Target, protein Hcp1 from a Rubrivivax species: MAIKGAYGQEDFLLYLEGIKGESRNIKFPEQIEVESWSFGLSQTGSFGYGGAGGGAGKVQFKELSFVTKMCAASPKLQTACVTGQHIPKAILTCCKAGGSQQFPFYTVTLTDVLVSGYTIKAEGETVLPQDFVTLSFAKIEVAYSTQSAGGNMGAAIKAGWDLNRNAPV

Starting binder, a nanobody: QVQLVESGGGLVQAGGSLRLSCVVSGSTLNTINMGWYRQAPGKQRELVAAIDPNGSTGYVDSVKGRFTISKDNAKKTVYLQMNSLKPEDTADYFCNLFRGGLSAEDVWGQGTQVTVSS

In silico complex, binder last:
């Protein structure tokens, strides 16, 4: 039964406003199917010593990076990078199996997004090349939810930062 | 708080049509996926159709070609046009919002009953 998929696998779906992928997930139609992703941040602050000048510095966010197989989105991602296209919103959704339904346990929402890098690689005997993409953004919001014993979503734990204001969302 | 109000259900003969409406209040909706679910007595609620802000739609195989999901962002309303109805479409129909995450997916209205007679 080679055609039966495994349940319980994590799926990463990326919505980009104005750019469609090929997801056949009924809940996330035509989103970009992400193979891997990452982001990070660091604090440049210092502690003051008895003076009035001490305090937290500016948070620095690394760009969000993701990898996808070549798909309908690929030419548009390349064009968006070349032209500096403004993408008002991007939403990365991480799902896992929750009984008979996918459970979105983590989301990353980016506002005022730019495709800051686009690299395509074709290696070995792979059927499809891969896109390696970076996104810069002005605002980020994350949400995490647990799944209750009955399979329902638990309360969300949220955080967000506006990079331009250097302040919480 | 987000509130969802479904309407448009009723009794219809097989082969007939209905249009369901879902009015959303209490939320900022610009980038939210929206979906219609149904639940027959004694069965689990199942996703029937979904639409995203890019206008992409998805349908379960049992309704493809017969049901059409659409939305009106200005009216904050999601529609489900159901044509060529069959008795197996009989169920309570619910709309739901899902933003790749967490708000609204745990919020359900009372639903609207569709009964298709043979």
């Amino acid at each position: 039964m080679a055609i039966k998929g495994a349940y319980g696998q994590e799926d990463f779906l990326l919505y980009l406003e104005g750019i469609k992928g090929e997801s056949r997930n009924i809940k996330f139609p035509e989103q970009i199917e992400v193979e891997s992703w990452s982001f990070g941040l660091s604090q440049t602050g210092s502690f003051g010593y008895g003076g009035a000048g001490g305090g937290a510095g500016k948070v620095q966010f690394k760009e969000l990076s993701f990898v996808t197989k070549m798909c309908a989105a690929s030419p548009k991602l390349q064009t968006a990078c070349v032209t500096g296209q403004h993408i008002p919103k991007a939403i990365l959704t991480c799902c896992k199996a929750g009984g008979s339904q996918q459970f979105p346990f983590y989301t990353v929402t980016l506002t005022d997004v730019l495709v800051s890098g686009y690299t395509i690689k074709a290696e070995g005997e792979t059927v499809l090349p891969q896109d390696f993409v970076t996104l810069s953004f002005a605002k980020i919001e994350v949400a995490y939810s647990t799944q209750s014993a009955g399979g329902n979503m638990g309360a969300a734990i949220k955080a967000g930062w506006d990079l331009n204001r250097n302040a919480p969302v | 708080q987000v509130q969802l109000v479904e309407s448009g259900g009723g009794l219809v003969q097989a082969g007939g049509s209905l249009r369901l409406s879902c009015v959303v209040s209490g939320s900022t909706l610009n980038t939210i996926n929206m979906g219609w679910y149904r639940q027959a007595p004694g069965k689990q609620r199942e996703l029937v159709a979904a639409i995203d802000p890019n206008g992409s739609t998805g349908y379960v195989d049992s309704v493809k070609g017969r049901f059409t999901i659409s939305k009106d962002n200005a009216k904050k309303t999601v529609y489900l046009q159901m044509n060529s109805l069959k008795p197996e479409d009989t169920a309570d129909y619910f709309c739901n919002l899902f933003r790749g995450g967490l708000s609204a997916e745990d919020v359900w209205g009372q639903g609207t009953q569709v009964t298709v007679s043979s």

The site combined a target loop, running from I26 to Q31, with strands bearing Y15, K89, T93 and A143. The nanobody began with its framework and CDR1 against that loop, CDR2 beside target Y15, P29 and E30, and CDR3 reaching across the strands. Residues are numbered sequentially along each chain, not by an antibody scheme, and all edits are to the binder. Every structure and outcome here was predicted from modeled complexes, not measured.

## Step 1: G100→A

The CDR3 edit G100→A was predicted to be advantageous and was kept. Glycine had made a backbone hydrogen bond to target T93, whereas alanine bonded to target T107 and packed against F105 and Y106. Binder R99 also gained a bond to target T109. The added methyl group may have helped settle a flexible loop on the strands.

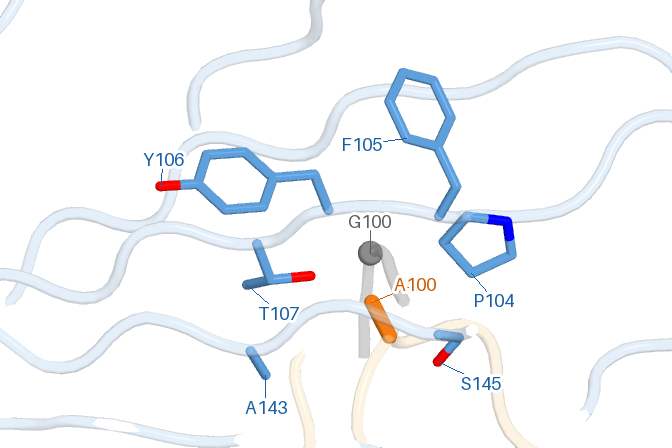
G100→A near target F105, Y106 and T107, with the old binder overlaid on the new pose, the old side chain gray, the new one orange and target residues blue. Here and below, any dashes link polar atoms that lie close in one sampled model; the discussion ignores those that don't recur across predictions.

## Step 2: L29→S, T31→I, D52→N, D106→S

With L29→S, T31→I, D52→N and D106→S together, predicted affinity rose, giving a new best design so far. Binder N52 hydrogen-bonded to the backbone of target P29, replacing the aspartate's bond to Q31. Of the positions previously without steady contacts, I31 now grazed target I91, S106 grazed target M153, and S29 stayed free.

The pose shifted too. Binder N30 reached target K89 and binder I32 met target F28, while binder N54 and R99 lost hydrogen bonds. No single edit could be credited.

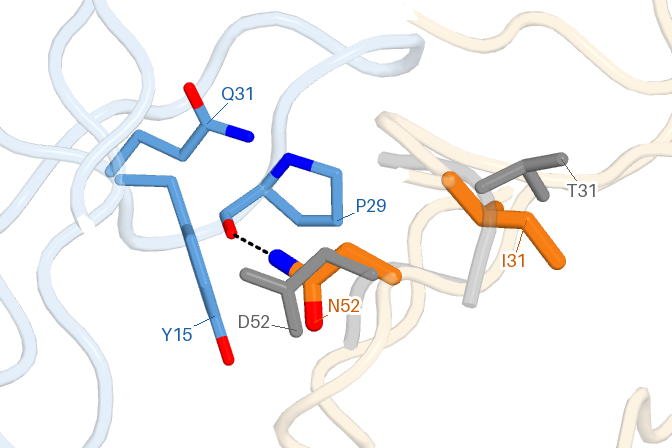
D52→N and T31→I with target Y15, P29 and Q31.

## Step 3: S56→Q

S56→Q in CDR2 was predicted to be severely damaging, so serine stayed. It had nestled against target P29 and E30 and hydrogen-bonded to E30. Glutamine lay against target K20 and E30, losing both that bond and the proline contact. Its polar group probably sat too far out to do the short hydroxyl's job.

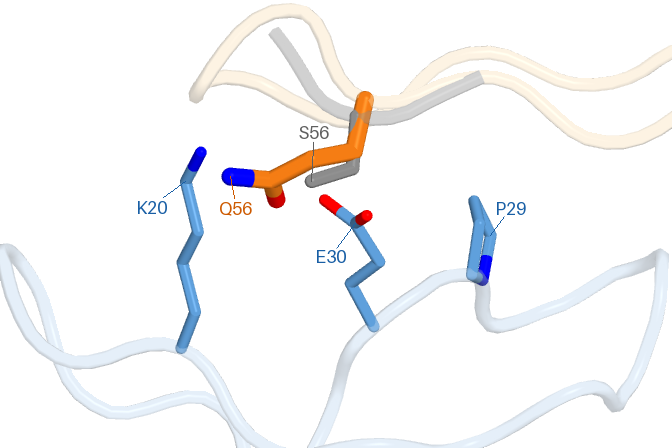
S56→Q beside target K20, P29 and E30.

## Step 4: I32→N, T57→A, A100→Q, G101→N

Combining I32→N, T57→A, A100→Q and G101→N made predicted affinity fall, and the set was dropped. In a shifted pose, binder Q100 hydrogen-bonded to target Q31 and T93, and the backbone bond at binder position 101 moved from target T109 to T107. Binder N32 lost the isoleucine's packing on target F28 and I91, while position 57 changed little. The new polar contacts may not have repaid the lost hydrophobic ones.

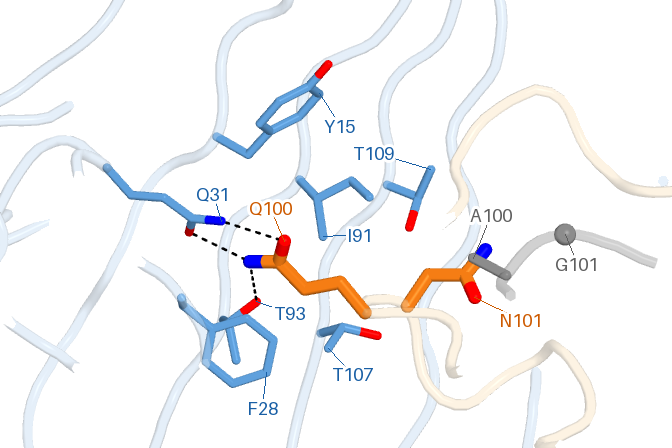
A100→Q and G101→N among target Q31, T93, T107 and T109, with the old binder overlaid on the new pose.

## Step 5: A104→R

Predicted affinity fell with A104→R, which was not kept. Alanine had sat lightly against target A143, A156 and K158, but arginine found no steady partner. Nearby, binder G101 and L102 lost their backbone bonds to target T109 and E141, suggesting that the long, charged side chain unseated CDR3.

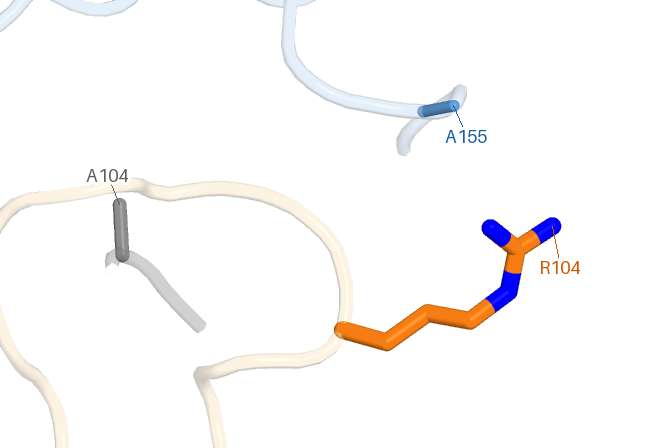
A104→R near target A155, with the old binder overlaid on the new pose.

## Step 6: I31→V, A50→V, N54→V, G101→H

The set I31→V, A50→V, N54→V and G101→H was predicted to be highly damaging and was discarded. No reliable pose emerged, so the cause remained unclear. Beforehand, binder I31 had brushed target I91, A50 had rested on target K27, N54 had met target Y15 and K20, and G101 had bonded to target T109. Crowding at the two small residues was one possibility.

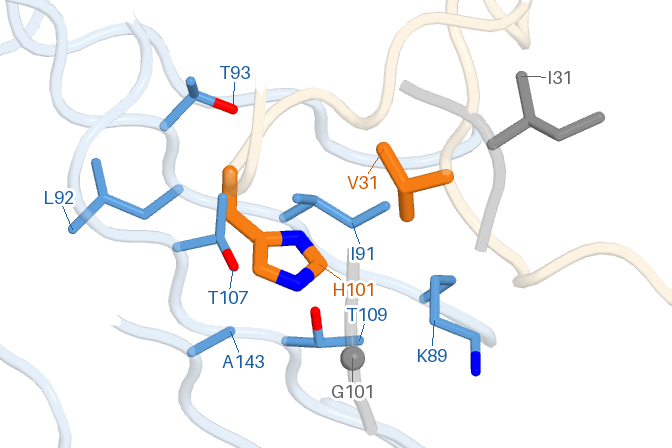
G101→H and I31→V overlaid on the earlier pose, near target K89, I91, T107 and T109.

## Step 7: S106→R

S106→R was predicted to be damaging, and serine was retained. Arginine packed against target M153, which serine had only skimmed, but it also brought a positive charge close to target K27. Repulsion likely outweighed the extra packing.

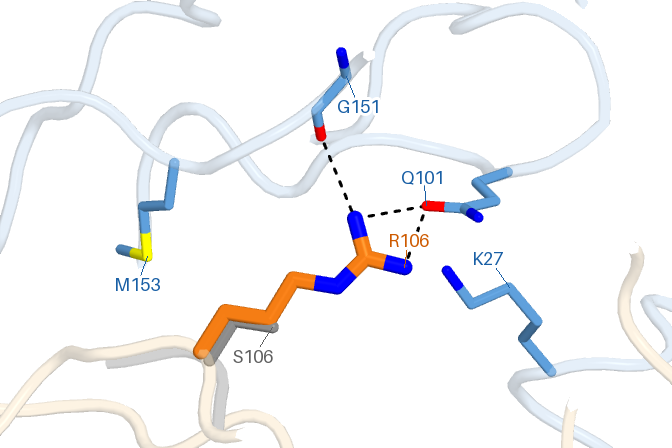
S106→R with target K27 and M153.

## Step 8: I32→E, F98→E, L102→I, A104→Y

When I32→E, F98→E, L102→I and A104→Y were made together, predicted affinity fell sharply, and none was carried forward. Binder E32 added a hydrogen bond to target T93, E98 formed a salt bridge with target K27, and Y104 packed on target P104, T107 and M153.

Binder L102, however, had made backbone bonds to target E141 and K158 while packing against them, A159 and V169. Isoleucine kept only glancing contacts. Losing this anchor was a plausible cause, though the edits were not separated.

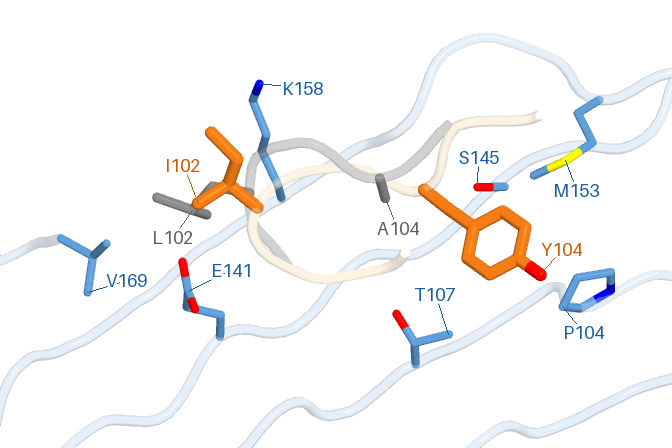
L102→I and A104→Y with target P104, T107, E141, M153, K158 and V169.

## Step 9: N54→D, Y59→S, A104→L, S106→V

A steep fall in predicted affinity followed N54→D, Y59→S, A104→L and S106→V, so the best design so far stood. The variant had no dependable pose to explain this. Binder N54 had packed on target Y15 and K20, while the other three residues had touched the target only lightly.

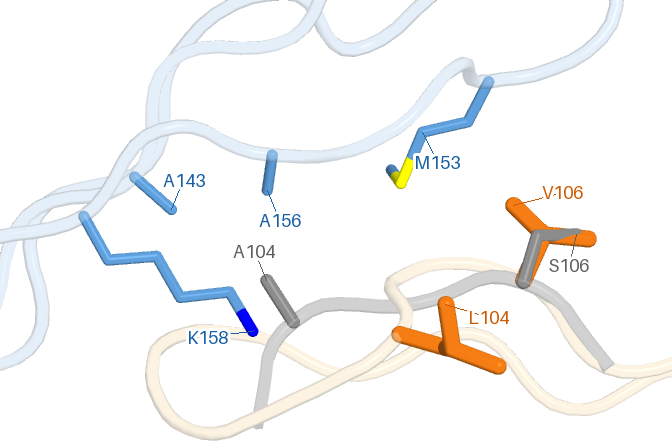
A104→L and S106→V overlaid on the earlier pose, near target A143, M153, A156 and K158.

## Step 10: N30→G, T57→A, L102→G, A104→G

N30→G, T57→A, L102→G and A104→G were together predicted to be very damaging and were set aside. Binder G30 lost the hydrogen bond to target K89, and G104 made no steady contact, while A57 still brushed target P29. Binder G102 gave up the leucine's packing and backbone bonds, and neighboring G101 let go of target T109. A run of glycines probably left CDR3 too flexible, with little to pack.

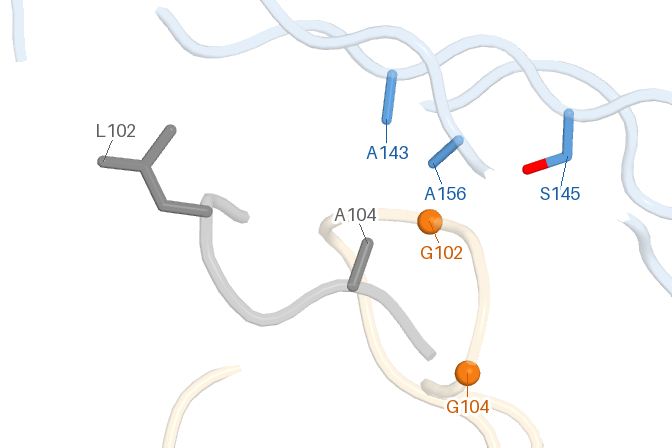
L102→G and A104→G near target A143, S145 and A156, with the old binder overlaid on the new pose.

## Step 11: F98→D

F98→D raised predicted affinity and joined the best design so far. Phenylalanine had packed on target P104 and M153, whereas aspartate formed a salt bridge with target K27. Binder A100 also gained packing on target I91, and binder A104 a backbone bond to target K158. The gain may have come from charge pairing, a better-seated CDR3, or both.

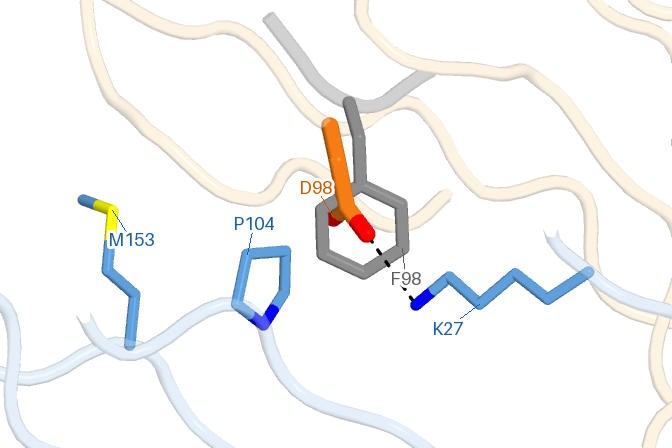
F98→D with target K27, P104 and M153.

## Step 12: N30→H, P53→Y, G101→M, A104→V

The edits N30→H, P53→Y, G101→M and A104→V brought a large fall in predicted affinity and were not kept. The original residues had engaged target K89, Y15, T109 and K158, respectively. Every replacement was bulkier, which may have crowded the interface, but without a trustworthy pose this remained a guess.

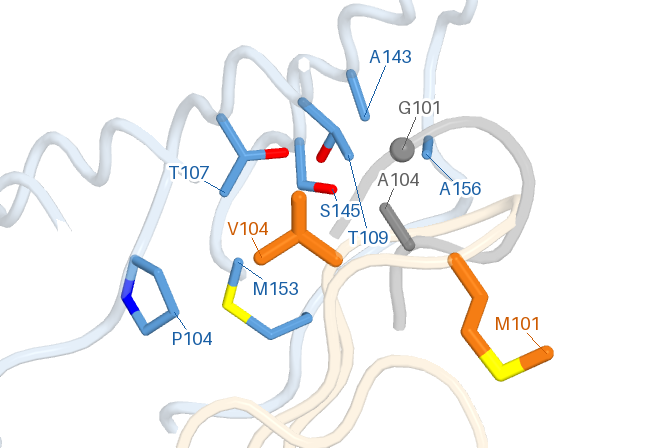
A104→V and G101→M near target T107, T109, A143 and A156.

## Step 13: D98→L

D98→L was predicted to be tolerated, with no clear gain, so aspartate stayed. Leucine traded the salt bridge with target K27 for packing on target P104. Binder I32 gained contact with target I91, while binder A104 lost its bond to target K158. In this design, packing apparently could stand in for the charge pair.

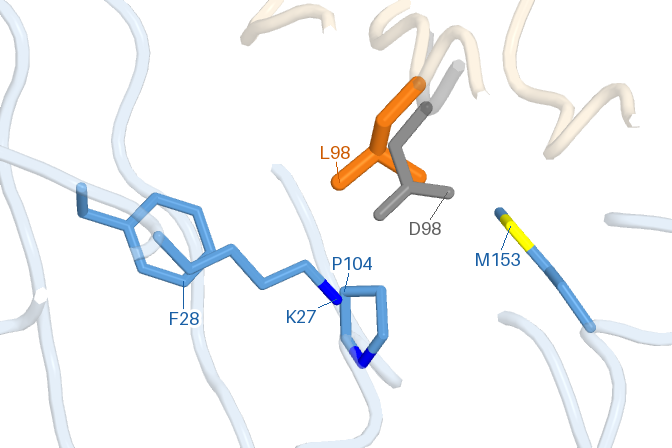
D98→L with target K27, F28, P104 and M153.

## Step 14: N33→V, N52→L, Y59→I, L102→M

Predicted affinity rose with N33→V, N52→L, Y59→I and L102→M, and all four were carried forward. Binder L52 gave up a hydrogen bond to the backbone of target P29 but packed across F28, P29 and Q31. Binder V33 still lay against target K27, I59 still brushed target I26, and M102 preserved the leucine's packing and backbone bonds.

Binder P53 lost contact with target Y15, and binder A104 its bond to target K158. More hydrophobic cover on the target loop may have outweighed these losses, though the rise belonged to the whole set.

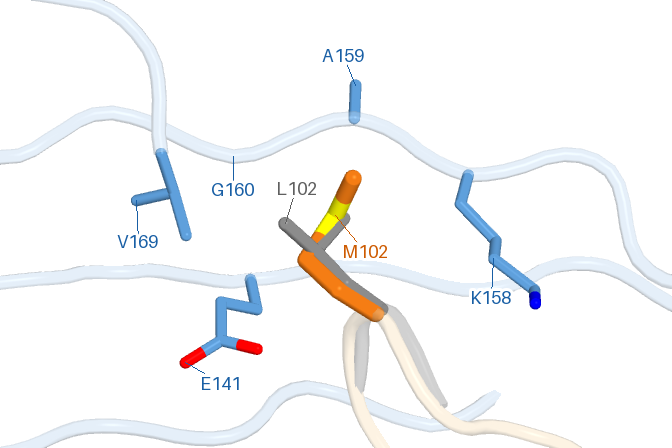
L102→M among target E141, K158, A159 and V169.

## Step 15: I59→Y

The reversal I59→Y left predicted affinity about level, and isoleucine was retained. Both side chains only skimmed target I26, suggesting that this position had contributed little to the previous step's rise.

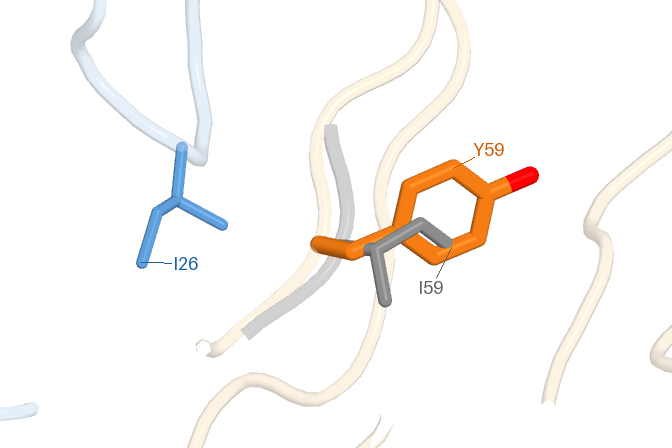
I59→Y beside target I26.

## Step 16: S56→E, G58→M, I59→F, E105→I

Together, S56→E, G58→M, I59→F and E105→I were predicted to be severely damaging and were dropped. No credible pose was found. Binder G58, I59 and E105 had made only light contacts, but S56 had hydrogen-bonded to target E30. Glutamate there would have removed the hydroxyl and faced a like charge, a possible but unisolated cause.

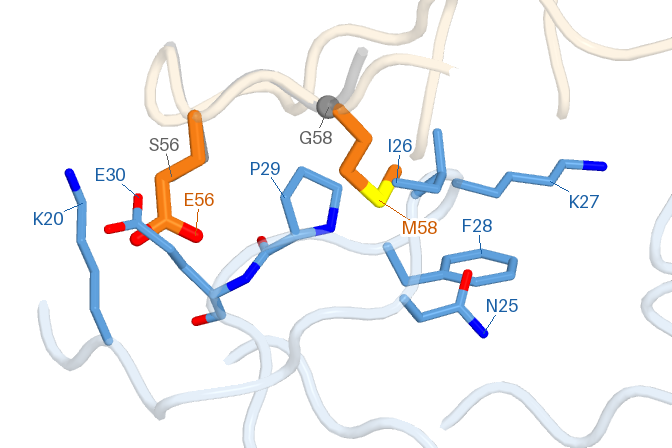
S56→E and G58→M overlaid on the earlier pose, near target K20, I26, P29 and E30.

## Step 17: D98→L

D98→L, now made on the design from step 14, caused predicted affinity to fall steeply, and aspartate stayed. The edit removed the charged partner of target K27, and the complex no longer had a reliable pose. Since the same edit had been tolerated in step 13, the intervening changes may have increased reliance on the salt bridge, but the contacts did not show why.

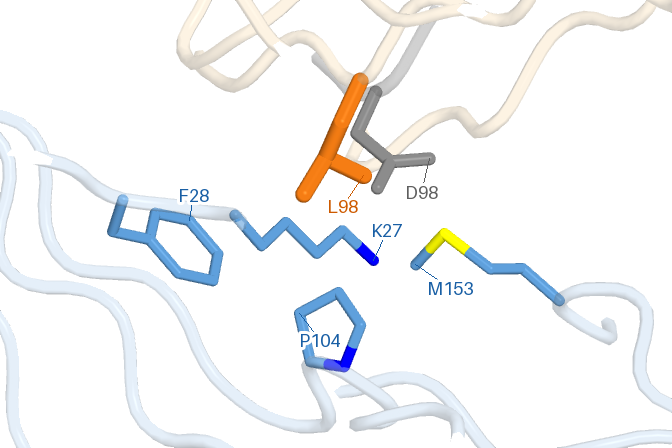
D98→L with target K27, F28, P104 and M153.

## Step 18: T57→I

T57→I was predicted to be tolerated without benefit and was not adopted. Threonine and isoleucine both just brushed target P29, so the greasier side chain apparently found nothing more to cover.

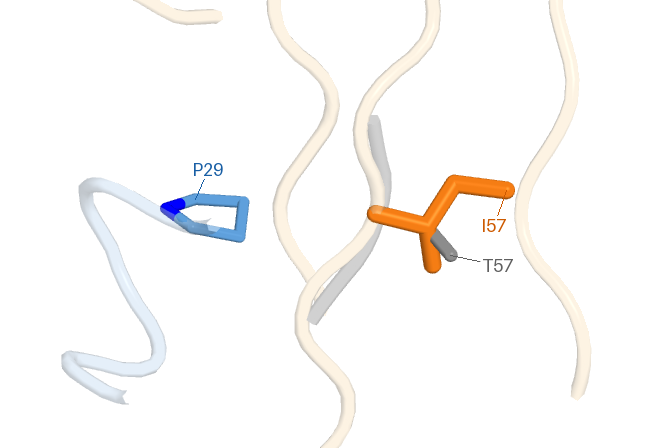
T57→I beside target P29.

## The resulting design

The best design overall came from step 14 and accumulated the edits of steps 1, 2, 11 and 14. Its predicted affinity was far higher than the starting nanobody's, and its interface was modeled with confidence.

Final binder: QVQLVESGGGLVQAGGSLRLSCVVSGSTSNIIVMGWYRQAPGKQRELVAAILPNGSTGIVDSVKGRFTISKDNAKKTVYLQMNSLKPEDTADYFCNLDRAGMSAESVWGQGTQVTVSS

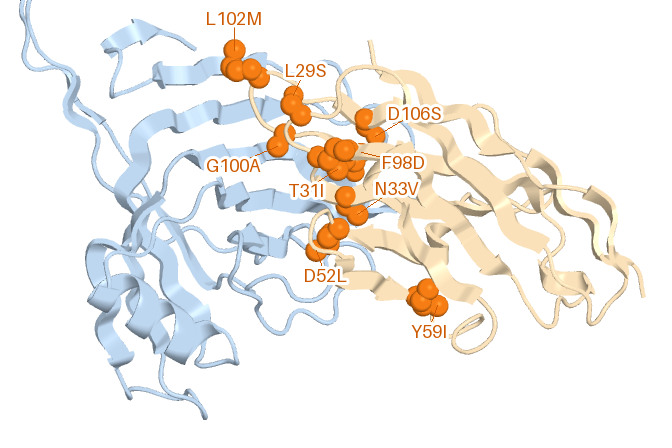
The whole final complex, with the target pale blue, the binder pale orange and side chains that differ from the start as orange spheres.

On the target loop, the predictions favored hydrophobic cover with well-placed polar partners. Binder V33, L47 and A50 packed on target K27, with D98 supplying the opposite charge, while binder I32 and L52 covered target F28. Position 56 was best as a short serine bonded to target E30. At the edge, binder N30 bonded to target K89 and N54 rested on target Y15.

On the strands, they favored a compact CDR3: alanine at 100 against target I91 and T107, glycine at 101 bonded to target T109, and a small alanine at 104. Leucine or methionine at 102 anchored the loop between target E141, K158, A159 and V169. Binder positions 57 and 59 accepted the single swaps tried there.

The predictions disfavored a longer side chain at 56, arginine at 104, positive charge near target K27, and removing D98 from the final design. Bulk at 101 and isoleucine or glycine at 102 also looked risky, though these were tried only alongside other edits.